Client: The target is the calponin-homology domain of Dictyostelium discoideum interaptin.

Target sequence: IAQKKVFTNWCNIFLNQRSQKIEDLETDLYDGILLGSLLEILSGKNVILSKCKQLKTRLHYINNLNFSLKFIGDEGLRLVGVASEDITDGNLKLILGLVWTLILRYQ

Starting minibinder: MSMKEKLEKLLEAFKAALKSGGEKEALKALIEFSRALRSYARSKDPEIAEEAWKMFEEFIAELS

Modelled complex:
């Protein structure tokens, strides 16, 4: 069983509360909507998705993700070397590190 | 058992669960490892806390 499956399963425990699901952790966070939703559920603070736009352009995906990364920094979490572009582009190694950081903080 | 020995045992249990293909078992082991790691990282003993943060960084490196 790959680490990706286990981390995906963890995320989906929370996302199911909003009837959302990650099918492929490597690609599905690309537009910032699922990550924003996950962070809001974990934190109980609904302050990310209201700023996001669901337009299908790379600039909007990156802007959406910037709101989530700013929120993570505001929560005092340390992400090393993760940019919004890495998430949009499906950098699995950096995405797994991101999710592990959330597991440590919130689980 | 020392903090380091306990964390190493929990990490090995997670790795073993990943190899066995038991997804629910692997998730349970990961959660137990993360909870123990967080508890030690919050220790008032700086040597214990520093070692726990070192293990956190090592685990991230292994995700690659």

Consultant: All the structures and outcomes here are computed predictions, not measurements.

Client: Trial 1 is S64N, at the binder's tip, where serine rests against target K93.

Consultant: The ranking is essentially unchanged, so serine stays. Asparagine, also small and polar, touches the same lysine.

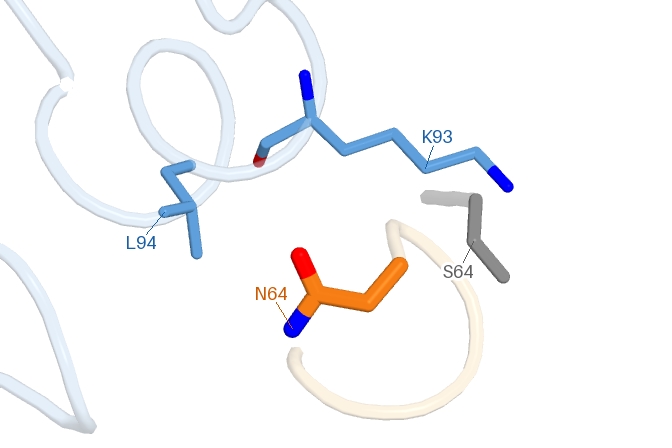
S64N beside target K93 and L94, with the old side chain gray, the new one orange and target residues blue. These views use one predicted model apiece and draw its polar contacts as dashes; the text counts only contacts that most of the models share.

Client: Trial 2 is A26W, in helix 2. The alanine just grazes target V6.

Consultant: It ranks lower and is dropped. No reliable bound arrangement emerges, so I can only infer that tryptophan is too bulky here.

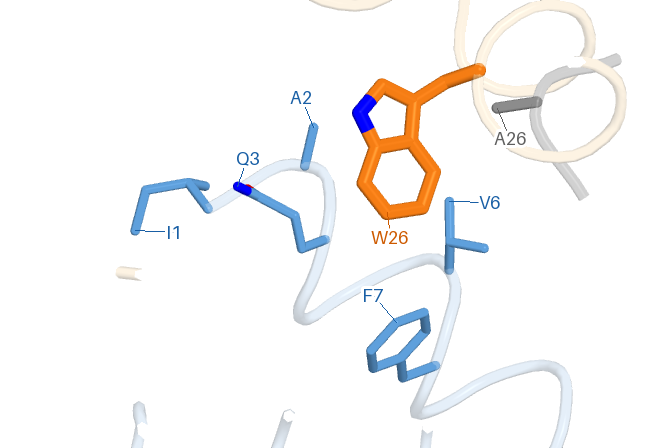
A26W with target I1, A2, Q3, V6 and F7.

Client: Trial 3 is L11R, at a helix 1 leucine with no lasting target contact.

Consultant: A large predicted gain makes this the template, the design later changes build on. Arginine makes no lasting contact either, but the backbones of binder A61 and S64 gain hydrogen bonds to target K93 and Q3, respectively. The effect seems indirect, and the contacts don't show how it arises.

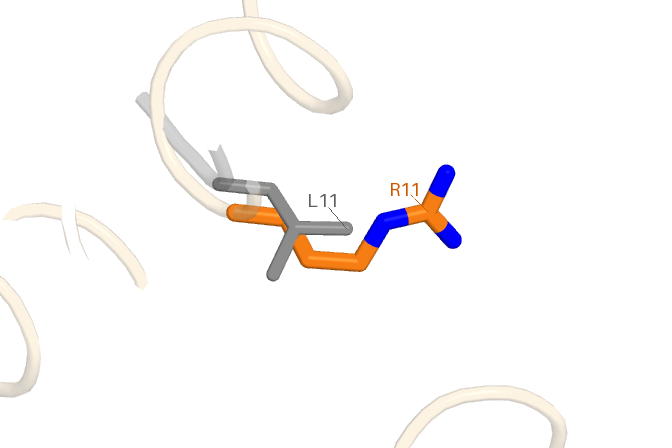
L11R, with no target residue near enough to draw.

Client: What about trial 4, L30V? This helix 2 leucine lies against target F7 and W100.

Consultant: The modelled interaction gets much weaker, so leucine stays. Valine touches only W100, and despite new contacts elsewhere, both recently gained backbone bonds disappear. It is probably too short to span the two rings.

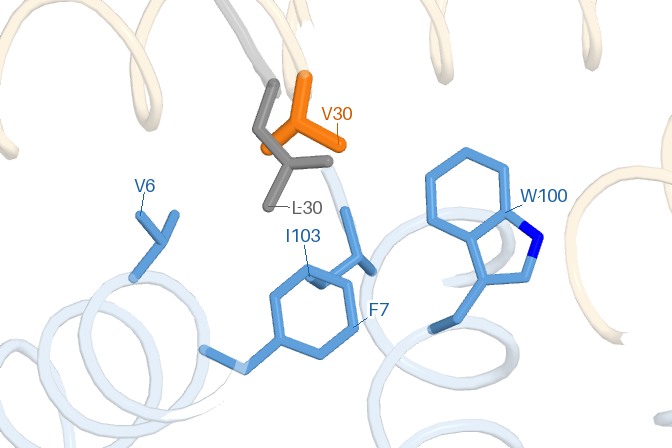
L30V with target V6, F7, W100 and I103.

Client: Trial 5 is F59Y, in helix 3, where phenylalanine meets target W100.

Consultant: That is a large predicted loss, and it is discarded. Tyrosine keeps W100 and hydrogen-bonds to target Q3, but binder A61 and S64 lose their backbone bonds to the target. Its hydroxyl may compete for Q3 and displace the binder's tail.

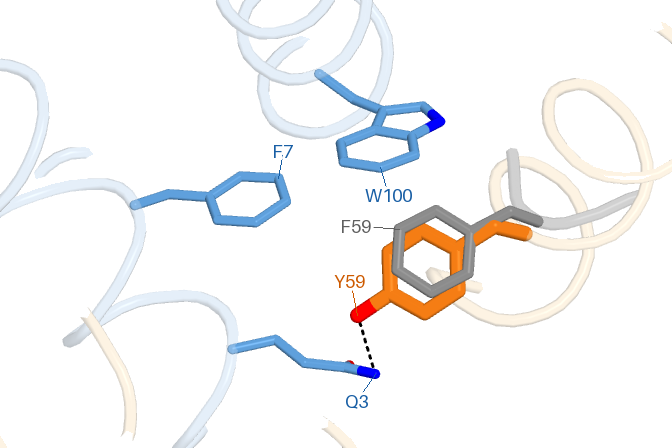
F59Y with target Q3, F7 and W100.

Client: Trial 6 repeats S64N. In this template, the serine's backbone bonds to target Q3.

Consultant: This time it ranks higher and is kept. Asparagine makes the same backbone bond, so the contacts don't explain the gain. A change's effect can evidently depend on the surrounding sequence.

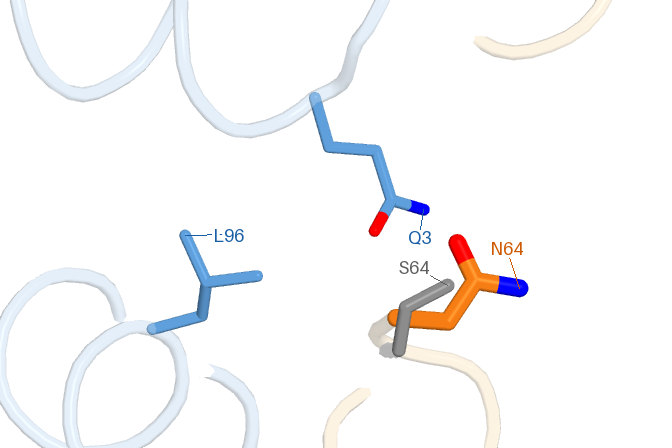
S64N with target Q3 and L96.

Client: Trial 7 is F33L, replacing a helix 2 ring that touches target W100.

Consultant: By the model, this is more likely to bind, and it becomes the template. Leucine still touches W100. Binder S34 switches from packing against that tryptophan to hydrogen-bonding with it and reaches target L104, while binder E50 gains a salt bridge to target R78. Binder L37 and R38 lose some packing, but the smaller side chain may let the helix settle more favorably.

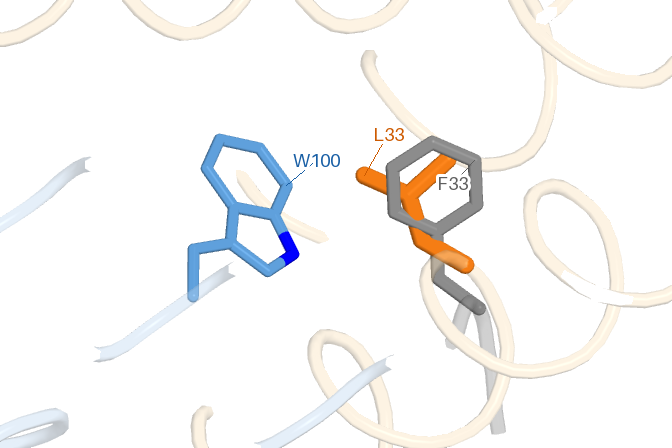
F33L with target W100.

Client: Trial 8 is F56R. This helix 3 phenylalanine sits among target V80, W100, T101 and L104.

Consultant: It ranks far lower, and the template stands. The binder cannot be placed with confidence. A charge is probably costly to bury in such a nonpolar patch.

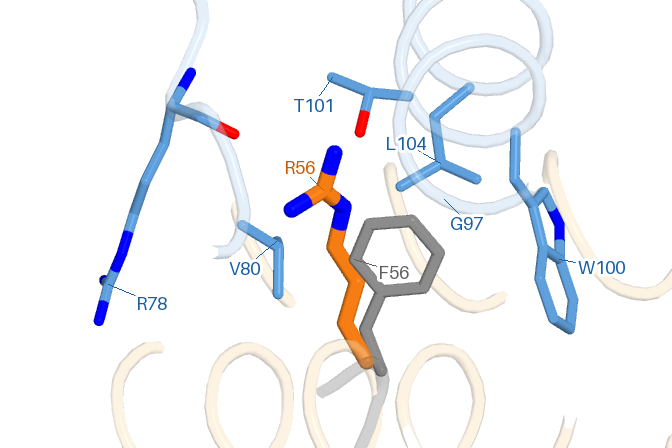
F56R overlaid on the template's pose, with target R78, V80, W100, T101 and L104.

Client: Trial 9 is A61E, in helix 3, where the backbone bonds to target K93.

Consultant: The prediction stays about level, so alanine remains. Glutamate keeps that bond and adds a salt bridge to K93, perhaps worth little because water competes for both charges.

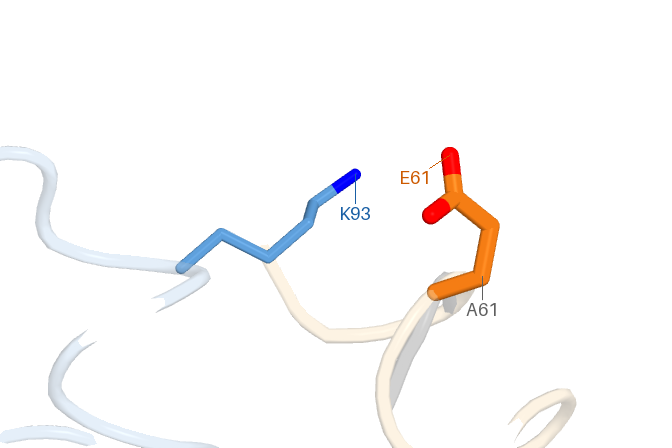
A61E with target K93.

Client: Trial 10 is F56H, again at the ring touching target V80, W100, T101 and L104.

Consultant: It brings a predicted loss and is dropped. Histidine hydrogen-bonds to W100 and touches L104, but gives up V80 and T101. Binder S34's hydrogen bond and E50's salt bridge also go. As with arginine, polarity seems a poor substitute for broad hydrophobic packing.

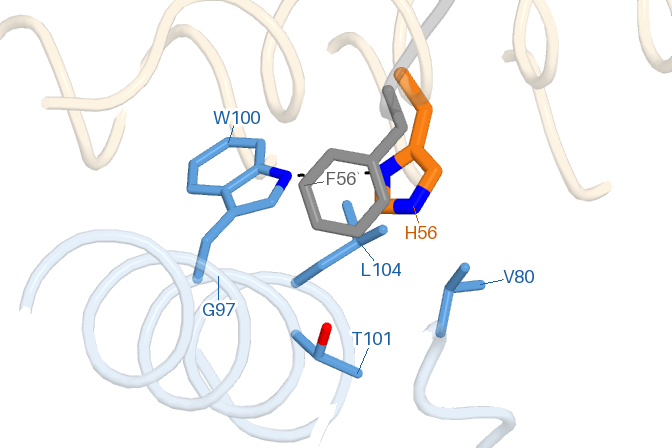
F56H with target V80, G97, W100, T101 and L104.

Client: And trial 11, L27Y? This helix 2 leucine covers target V6 and W10.

Consultant: It ranks about the same, leaving the template alone. Tyrosine keeps both contacts and reaches target I13, while binder S34 loses target L104. There appears to be room for a ring, without a net benefit.

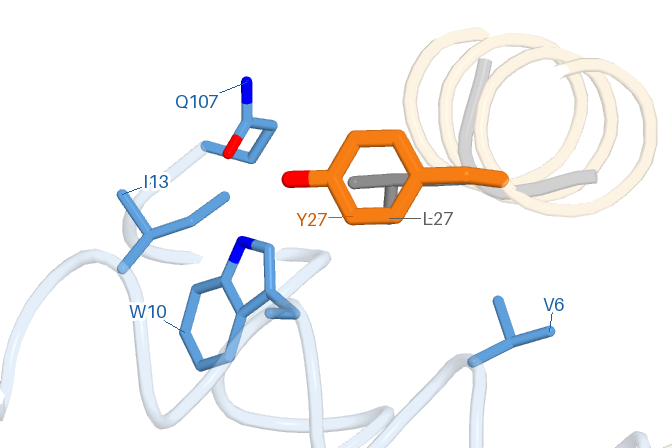
L27Y with target V6, W10, I13 and Q107.

Client: Trial 12 is L30H, at the leucine spanning target F7 and W100.

Consultant: Binding becomes far less likely, by the model, so leucine stays. Histidine touches both rings and target I103, and hydrogen-bonds to W100. However, binder L18 and N64 lose their backbone bonds to target I1 and Q3. Together with valine, this suggests the site needs both leucine's reach and its nonpolar character.

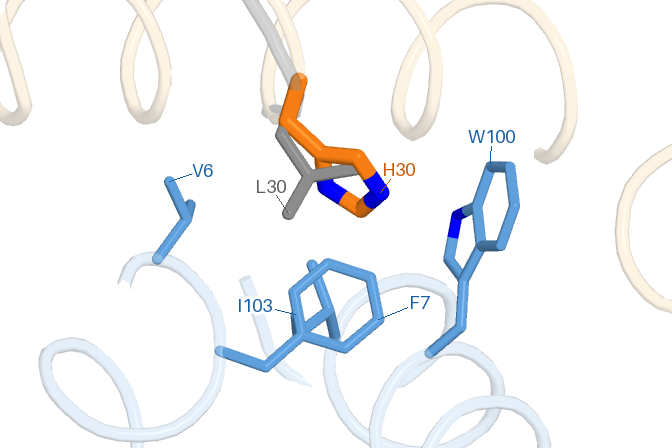
L30H with target V6, F7, W100 and I103.

Client: Trial 13 is R38W, in helix 2. The arginine only brushes target L104, R105 and Q107.

Consultant: There is no clear predicted difference, and it isn't kept. Tryptophan lies against target L77, L104 and R105, and binder R42 no longer sits near the like-charged R105. Losing the salt bridge from binder E57 to target R78 may offset those benefits.

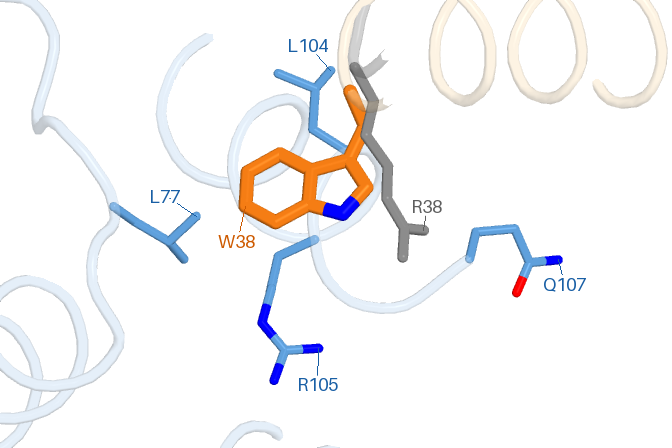
R38W with target L77, L104, R105 and Q107.

Client: Trial 14 is F59W, at the helix 3 phenylalanine touching target W100.

Consultant: The modelled interaction holds steady, and the template is unchanged. Tryptophan keeps that contact, and binder L37 regains its own with W100. Since a larger ring fits, tyrosine's problem was probably its hydroxyl.

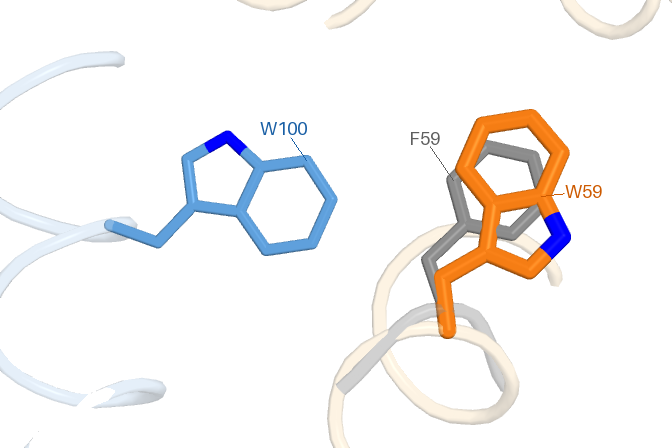
F59W with target W100.

Client: Trial 15 is E23D, in helix 2. The glutamate touches target I1, forms a salt bridge with target K5 and hydrogen-bonds to target N9.

Consultant: The predicted loss is large, so glutamate stays. Aspartate retains K5 but misses I1 and N9, and binder L18 and S34 lose their hydrogen bonds to the target. With the charge unchanged, shorter reach is the likely cause.

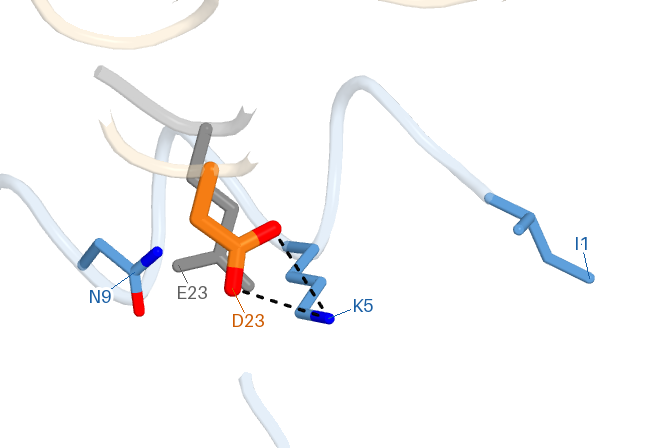
E23D with target I1, K5 and N9.

Client: Trial 16 is N64Q, at the tip, whose backbone bonds to target Q3.

Consultant: The two rank about equally, and asparagine stays. Glutamine preserves the bond, which plausibly tolerates a longer amide because it uses the backbone.

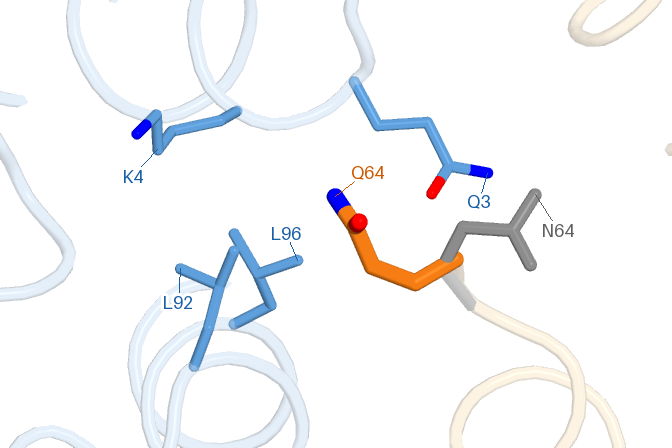
N64Q with target Q3, K4, L92 and L96.

Client: Trial 17 is A61D, at the alanine whose backbone bonds to target K93.

Consultant: The modelled interaction weakens sharply, and the change is dropped. Aspartate keeps that bond without forming glutamate's salt bridge. Binder L18 loses its bond to target I1, binder L37 leaves target L104, and binder F56 leaves target V80. Since glutamate is tolerated, aspartate's poorer fit in helices may matter more than its charge.

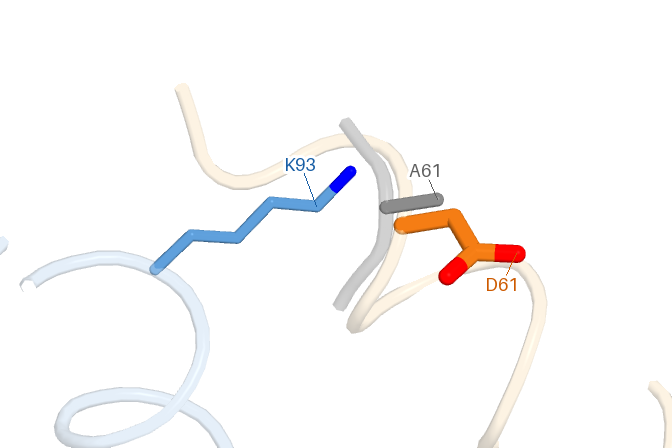
A61D with target K93.

Client: Which design ranks highest overall?

Consultant: L11R+F33L+S64N, which ranks far above the start and has a confidently predicted interface.

Its sequence: MSMKEKLEKLREAFKAALKSGGEKEALKALIELSRALRSYARSKDPEIAEEAWKMFEEFIAELN

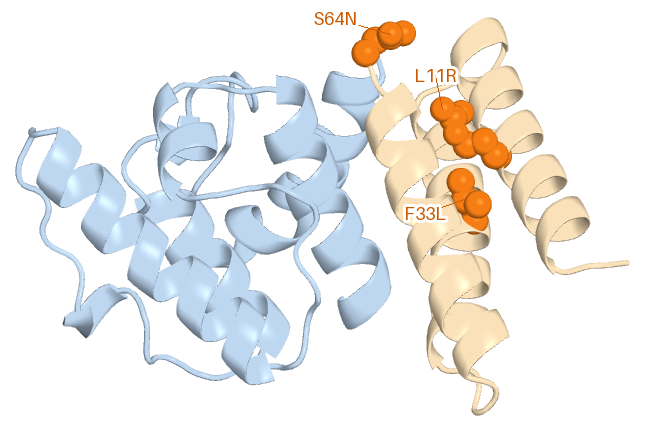
The whole final complex, with the target pale blue, the binder pale orange and side chains differing from the start as orange spheres.

Client: What does this target want from a binder?

Consultant: The predictions favor hydrophobic packing around target W100. On the binder, that means leucine at 30 to reach target F7, phenylalanine at 56 to cover target V80 and L104, leucine over phenylalanine at 33, and phenylalanine or tryptophan at 59.

Around that core, they favor glutamate at binder position 23, long enough to reach both target K5 and N9. They also prefer arginine at 11 and, alongside it, an amide at 64, though neither side chain's contacts explain why. Backbone bonds to target I1, Q3 and K93 seem worth preserving, since large predicted losses often come with breaking some of them.

In the binder, avoid tryptophan at 26, polar replacements at 30 or 56, shorter side chains at 23 or 30, tyrosine at 59 and aspartate at 61. Extra contacts alone, as at 27, 38 and 61, need not bring a predicted gain.